# Substitutions in a nanobody designed against a CUB and sushi domain-containing protein

The target was a portion of CUB and sushi domain-containing protein 3-like, from the fish group Euteleosteomorpha.

Target sequence: MVVNCTEPGHVEDSVRQVLSEGPGRYSFQTVVSYRCNPGYYLLGTSALSCQGDGTWDRTLPKCLLVLCDRPSMPPYAQISGDRRTVGSVIRFSCIGQRTVIGNTTRTCQLDGQWSGSLPHCSGKATCW

The binder was a 115-residue nanobody (VHH), numbered here sequentially rather than by an antibody scheme.

Starting design: QVQLQESGGGLVQPGGSLRLSCAASGSTSRRFPMGWYRQPPGKQREWVATIIGSSQTFYADSVKGRFAISRDNAKNTVYLQMNDLKPEDTAVYYCNAYANNVMSWGQGTQVTVSS

Structure prediction before any mutation:
Amino acid sequence: MVVNCTEPGHVEDSVRQVLSEGPGRYSFQTVVSYRCNPGYYLLGTSALSCQGDGTWDRTLPKCLLVLCDRPSMPPYAQISGDRRTVGSVIRFSCIGQRTVIGNTTRTCQLDGQWSGSLPHCSGKATCW
Amino acid sequence: QVQLQESGGGLVQPGGSLRLSCAASGSTSRRFPMGWYRQPPGKQREWVATIIGSSQTFYADSVKGRFAISRDNAKNTVYLQMNDLKPEDTAVYYCNAYANNVMSWGQGTQVTVSS
């Protein structure tokens, strides 16, 4: 006996793709997948399968816009990059003749923190 | 995997407050996403709140402004402060953690909002 699922729910900030082998809409074993829009973190399971009782086997995922905090600015530093979404890279440079000590780049991580540690600029107080 | 134990549920009058706690164990990372879901009587489990990192929080529209999620990474514990509770908030509340592409769930704690 073929039992169809109801249309799966909407997931904000995503696109839904229906992967169905059966002839009916949302028939048994139909797979629906969700992919979050760029910059959004997918919380939960990205795919649902229609079960024999007409229910989906998973709850809907959520797409969360994870932003890292505004990066700290070390003295005498400049930051290149204005995005704070997961995967974004910021780059540090130093004004004048100063040299970056530590990582020149940091990447926004899934935990909402920039990778590595904050770099600093080497100190030359007399340079013009 | 991560083991989760909720506490703090109970019976409260409308307009009241409760604070749920969820202690996590069995993981070496204290930064994995954690949150709360709830299952009202006769309904599907629904998302309530999630915390990522130390302070980035996300809420379902139905609880924004009334609920606050926080965590104490030193104690590996997540909290849900529930204020201005309504009968519609009655549910079993489940703590969850999302680590290694797996959601782990607690056993649930009952919250009942009734006069």

The starting design lay across a largely hydrophobic site formed by the target's strand residues Tyr41, Leu43, Lys62, Leu64 and Leu65 and loop residues Val66, Leu67, Asp111 and Gln113. All structures were computed rather than measured, and each effect reported rests on a model's assessment of the predicted interface. Each variant was made from the running best, initially the starting design, and compared with it.

1. F58Y added a hydroxyl to Phe58 in the binder's CDR2, which had packed against target Leu64 and Leu65. Predicted binding was essentially unchanged, and the substitution was not kept. Tyr58 retained Leu64 but not Leu65, while the binder's Tyr37 gained a hydrogen bond to the backbone of target Gly44. A hydroxyl probably had little to offer these leucines.

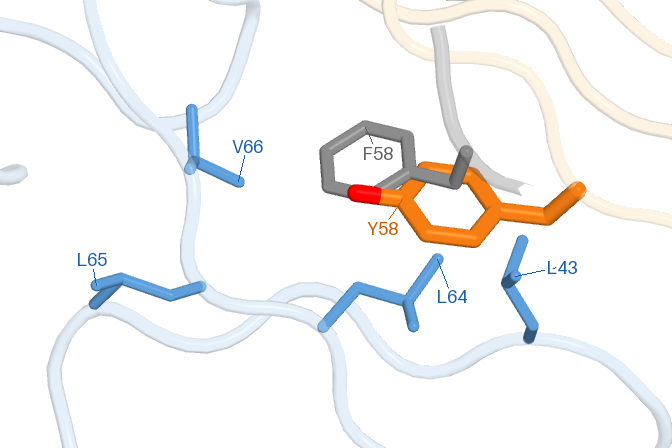
F58Y near target Leu43, Leu64 and Leu65, with the old side chain in gray, the new one in orange and target residues in blue. The close-ups each come from a single predicted structure, whose polar contacts are dashed; a bond that most other predictions lack is treated as absent in the text.

2. I52N placed a polar amide at the binder's Ile52, a CDR2 residue that had rested on target Tyr41, Val66 and Asp111. The substitution was predicted to destabilize the complex, and no reliable pose emerged. Asparagine likely covered the aromatic ring and the valine less well than isoleucine.

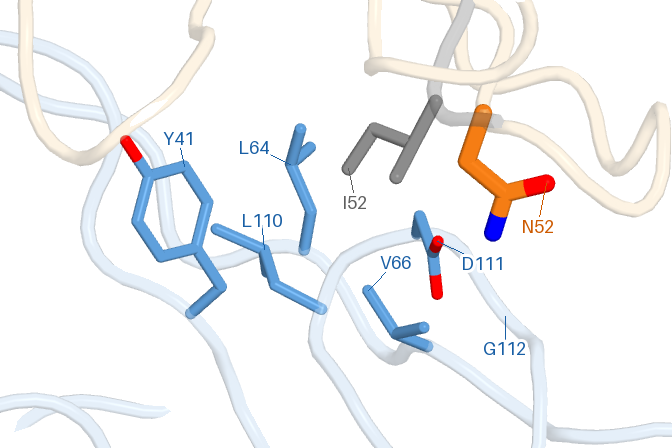
I52N with target Tyr41, Val66 and Asp111.

3. G53N+Q56Y altered two CDR2 residues. Gly53 had formed a backbone-to-backbone hydrogen bond with target Asp111, while Gln56 had packed against target Val66 and Leu67 and hydrogen-bonded to the Leu67 backbone. The pair was computed to be unfavorable, and the binder's placement became uncertain. Crowding at 53 or loss of the amide at 56 could each have been responsible.

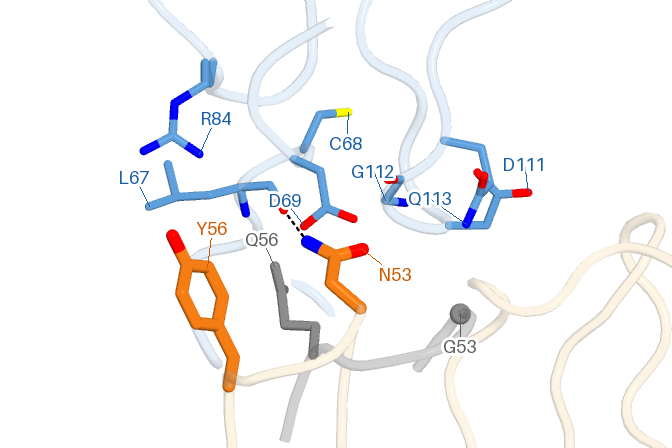
G53N+Q56Y with target Leu67, Asp69 and Asp111.

4. G53P exchanged the same glycine, with its backbone bond to target Asp111, for proline. The predicted effect was negative, with no dependable pose to inspect. Proline lacks a backbone NH and restricts the chain, either of which might have disturbed this close approach.

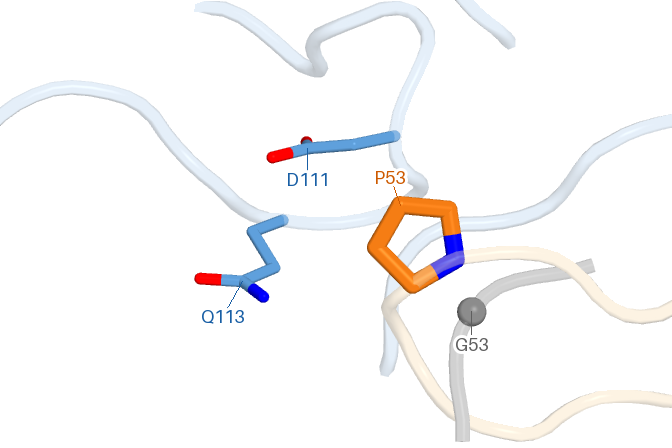
G53P with target Asp111 and Gln113.

5. G53D put a carboxylate where the binder's Gly53 had met the backbone of target Asp111. Predicted binding was weaker, and the model could not place the binder with confidence. Repulsion between the aspartates was plausible, but the proline result suggested that losing glycine was costly even without a charge.

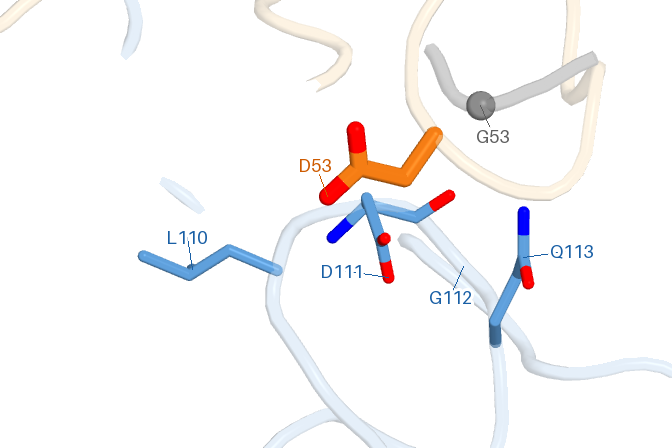
G53D, laid onto the earlier design's pose, with target Asp111, Gly112 and Gln113.

6. R31G removed the side chain of Arg31 in CDR1, which had leaned on target Gln113. The computed effect was neutral, so the starting design remained the running best. Gly31 only grazed target Asp111 and Gln113, but the binder's Arg30 gained a backbone hydrogen bond to Gln113 as some packing on target Leu64 and Val66 was lost. The long, charged side chain at 31 appeared dispensable.

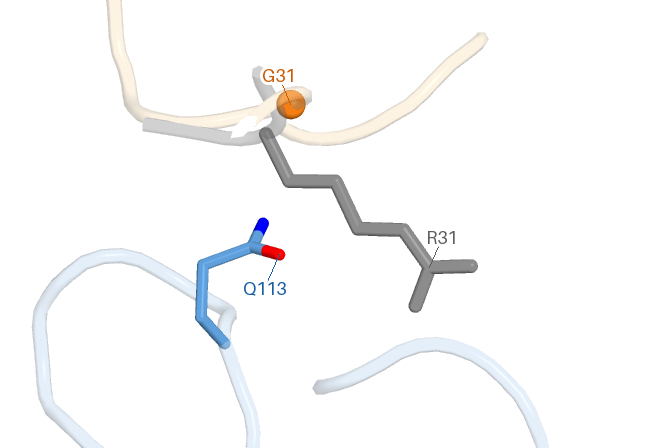
R31G with target Gln113, the old binder laid onto the new pose.

7. I52E+G53F replaced both the isoleucine lying on target Tyr41, Val66 and Asp111 and the glycine bonded to the Asp111 backbone. Together they were predicted to destabilize the complex, and no trustworthy pose was obtained. A charge on a hydrophobic patch and a large ring in a tight space were both plausible causes, which this variant could not separate.

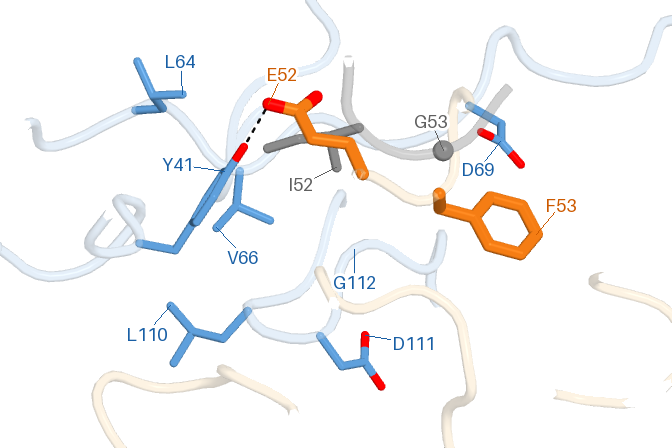
I52E+G53F with target Tyr41, Val66 and Asp111.

8. Q56L removed the amide of the binder's Gln56, which had packed on target Val66 and Leu67 and bonded to the Leu67 backbone. It was computed to be unfavorable and left the pose unresolved. Although the neighboring target side chains were hydrophobic, their exposed backbone probably needed a hydrogen-bonding partner, which leucine's side chain could not provide.

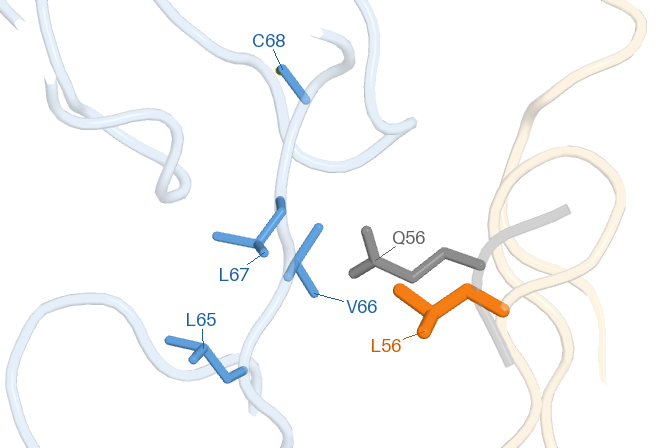
Q56L with target Leu65, Val66 and Leu67.

9. R31I introduced a branched hydrophobic residue in place of the CDR1 arginine that had touched target Gln113. The predicted effect was positive, and this variant became the running best. Ile31 packed against Gln113 and bonded to it through its own backbone, although some binder contacts with target Leu64, Leu65 and Val66 lapsed. Since glycine had brought no gain, the benefit probably came from isoleucine's shape, perhaps by steadying the loop, rather than from removing the charge alone.

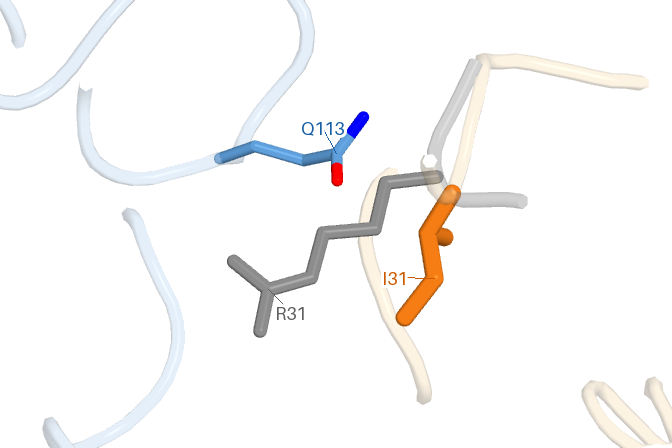
R31I with target Gln113, the old binder laid onto the new pose.

10. R30H+G53E changed CDR1 and CDR2 together. In the running best, Arg30 had formed a salt bridge with target Asp111, while Gly53 only brushed target Asp69, Asp111 and Gly112. Predicted binding was much weaker, and no credible pose remained. Removing a positive charge and adding a negative one beside these aspartates may have compounded the harm, though neither substitution was isolated.

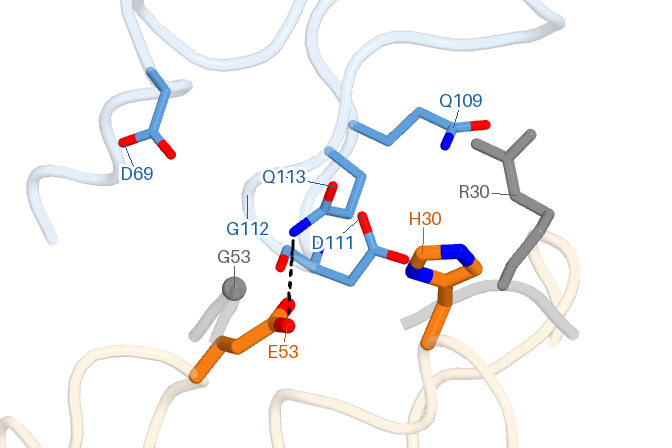
R30H+G53E with target Asp69, Asp111 and Gln113.

11. F58I+A99V replaced the binder's Phe58, by then packing only on target Leu64, and Ala99 in CDR3, which had no persistent target contact. The pair was predicted to stabilize the complex and was carried forward. Ile58 reached target Leu43, Lys62 and Leu64, whereas Val99 still made no lasting contact. The binder's Gln44 gained a hydrogen bond to target Arg58, and its Trp47 and Thr50 settled on target Gly44 and Leu43, respectively. The smaller side chain at 58 may have allowed closer seating, but an indirect contribution from Val99 could not be excluded.

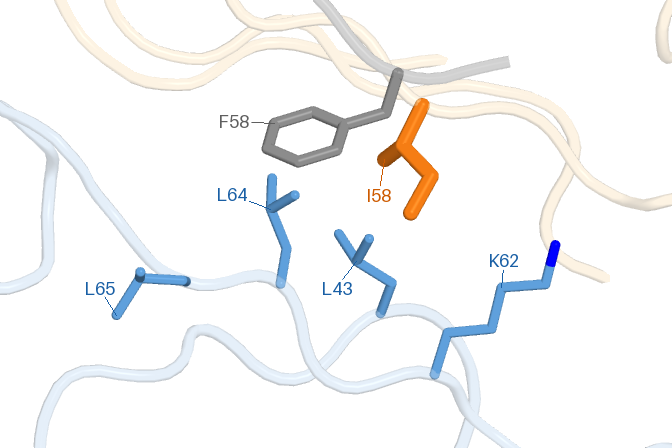
F58I with target Leu43, Lys62 and Leu64.

12. I31P+F32Y altered adjacent CDR1 residues. Ile31 had hydrogen-bonded through its backbone to target Gln113, which Phe32 touched only lightly. Predicted binding stayed about level, and the pair was not retained. Pro31 packed on Gln113 without the hydrogen bond, and Tyr32 had no consistent target contact. That bond therefore seemed inessential, unless the two substitutions offset each other.

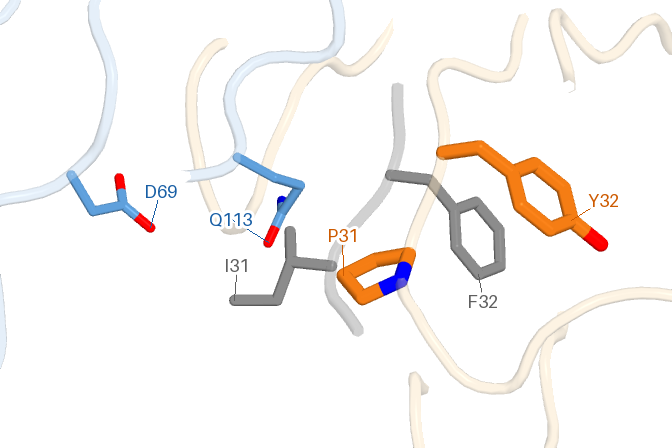
I31P+F32Y with target Asp69 and Gln113.

13. P33S replaced the CDR1 proline that had packed against target Tyr41 and Asp111. The predicted effect was strongly negative, and the model found no convincing pose. Serine presumably gave up both the nonpolar ring lying against the tyrosine and the rigidity that proline lent the loop.

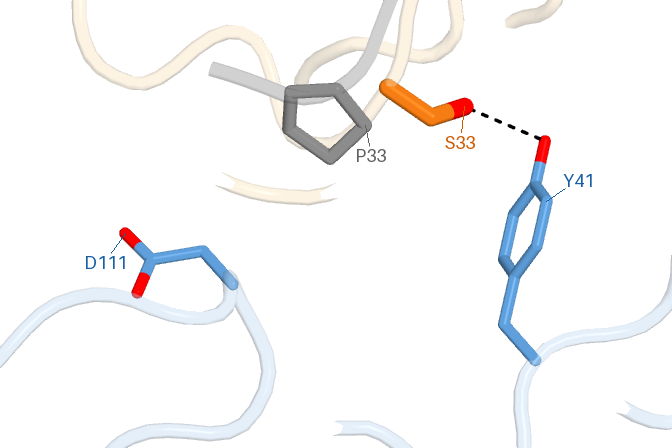
P33S with target Tyr41 and Asp111.

14. F32E put an acid at the binder's Phe32, whose only contact had been a glancing one with target Gln113. It was computed to be highly unfavorable, leaving the binding pose in doubt. So slight a contact did not explain the loss. Because tyrosine had been tolerated alongside Pro31, an aromatic ring may have supported CDR1 itself, or the glutamate may have been repelled by target Asp111.

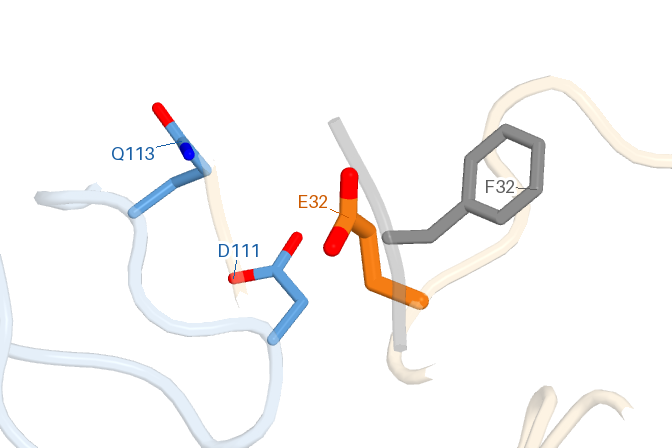
F32E with target Asp111 and Gln113.

15. Y98D shortened and charged Tyr98 in CDR3, which had packed on target Tyr41 and Asp111. Predicted binding was much stronger, and the variant became the running best. Asp98 still packed against Tyr41 and now hydrogen-bonded to it, while the backbone bond from the binder's Ile31 to target Gln113 disappeared. A short carboxylate was probably well placed to accept a bond from the tyrosine hydroxyl, and relief of crowding may also have helped.

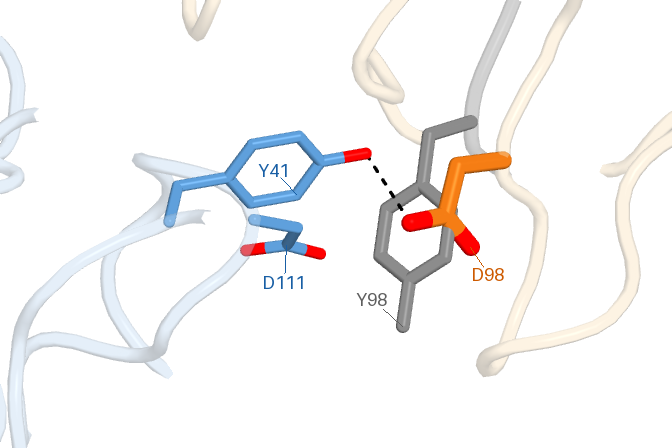
Y98D with target Tyr41 and Asp111.

16. T57K added a positive charge at Thr57 in CDR2, which had made no sustained contact with the target. The computed effect was negligible, and the running best stood. Lys57 also stayed clear of the target, which likely explained the indifference.

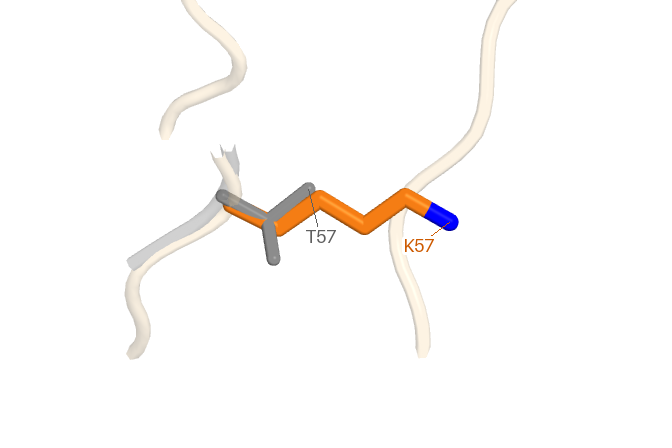
T57K, with no target residue close enough to be drawn.

17. G53M placed a long, flexible side chain at the binder's Gly53, which had skirted target Asp69, Asp111, Gly112 and Gln113. The substitution was predicted to destabilize the complex. Met53 packed on target Val66, Asp111 and Gly112, but the binder's Pro33 lost target Asp111 and its Gln44 lost target Arg58. The added bulk apparently shifted the binder, costing more than the new packing returned.

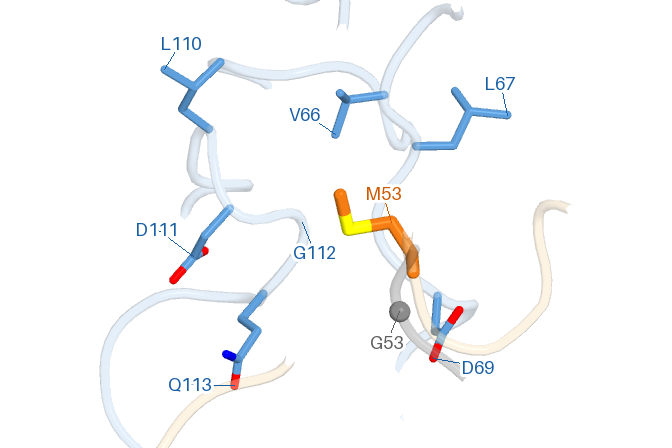
G53M with target Val66, Asp111 and Gly112.

The best design overall was variant 15, carrying R31I+F58I+Y98D+A99V. Its predicted binding was much stronger than that of the starting design, although the modelled interface was only moderately confident.

Final design: QVQLQESGGGLVQPGGSLRLSCAASGSTSRIFPMGWYRQPPGKQREWVATIIGSSQTIYADSVKGRFAISRDNAKNTVYLQMNDLKPEDTAVYYCNADVNNVMSWGQGTQVTVSS

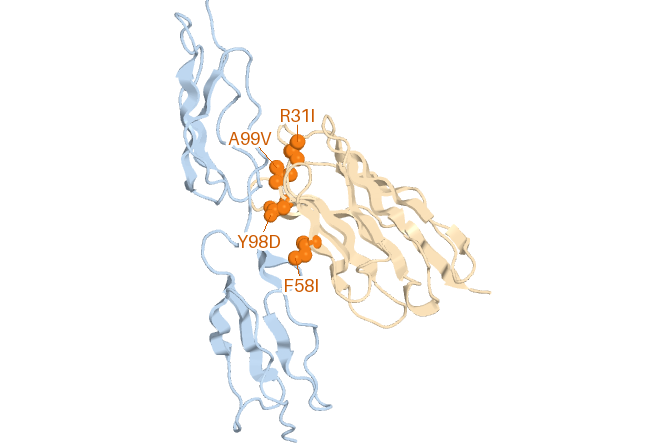
The whole final complex, with the target in pale blue, the binder in pale orange and side chains that differ from the start as orange spheres.

For this target, the predictions favored a binder that surrounded target Tyr41 with nonpolar Pro33 and Ile52 and offered it a short hydrogen-bond acceptor, Asp98. Over target Leu43 and Leu64 they favored a branched aliphatic residue at binder position 58, tested only together with Val99 and supported by the binder's Trp47 and Thr50. They also favored isoleucine at 31 against target Gln113, an aromatic ring at 32, and a glutamine at 56 able to bond to the backbone of target Leu65 and Leu67. Polar contacts completed the final model, joining binder Arg30, Gln44, Ser54 and Asp61 to target Asp111, Arg58, Asp69 and Lys62, respectively, though none was tested alone.

The predictions argued against replacing the binder's Gly53, since every variant that did so fared worse. They likewise disfavored polar residues at 33 or 52, leucine at 56 and an acid at 32. Negative charge was thus favored where it had a specific partner, as at 98, but not at the CDR1 and CDR2 positions tried near target Asp111.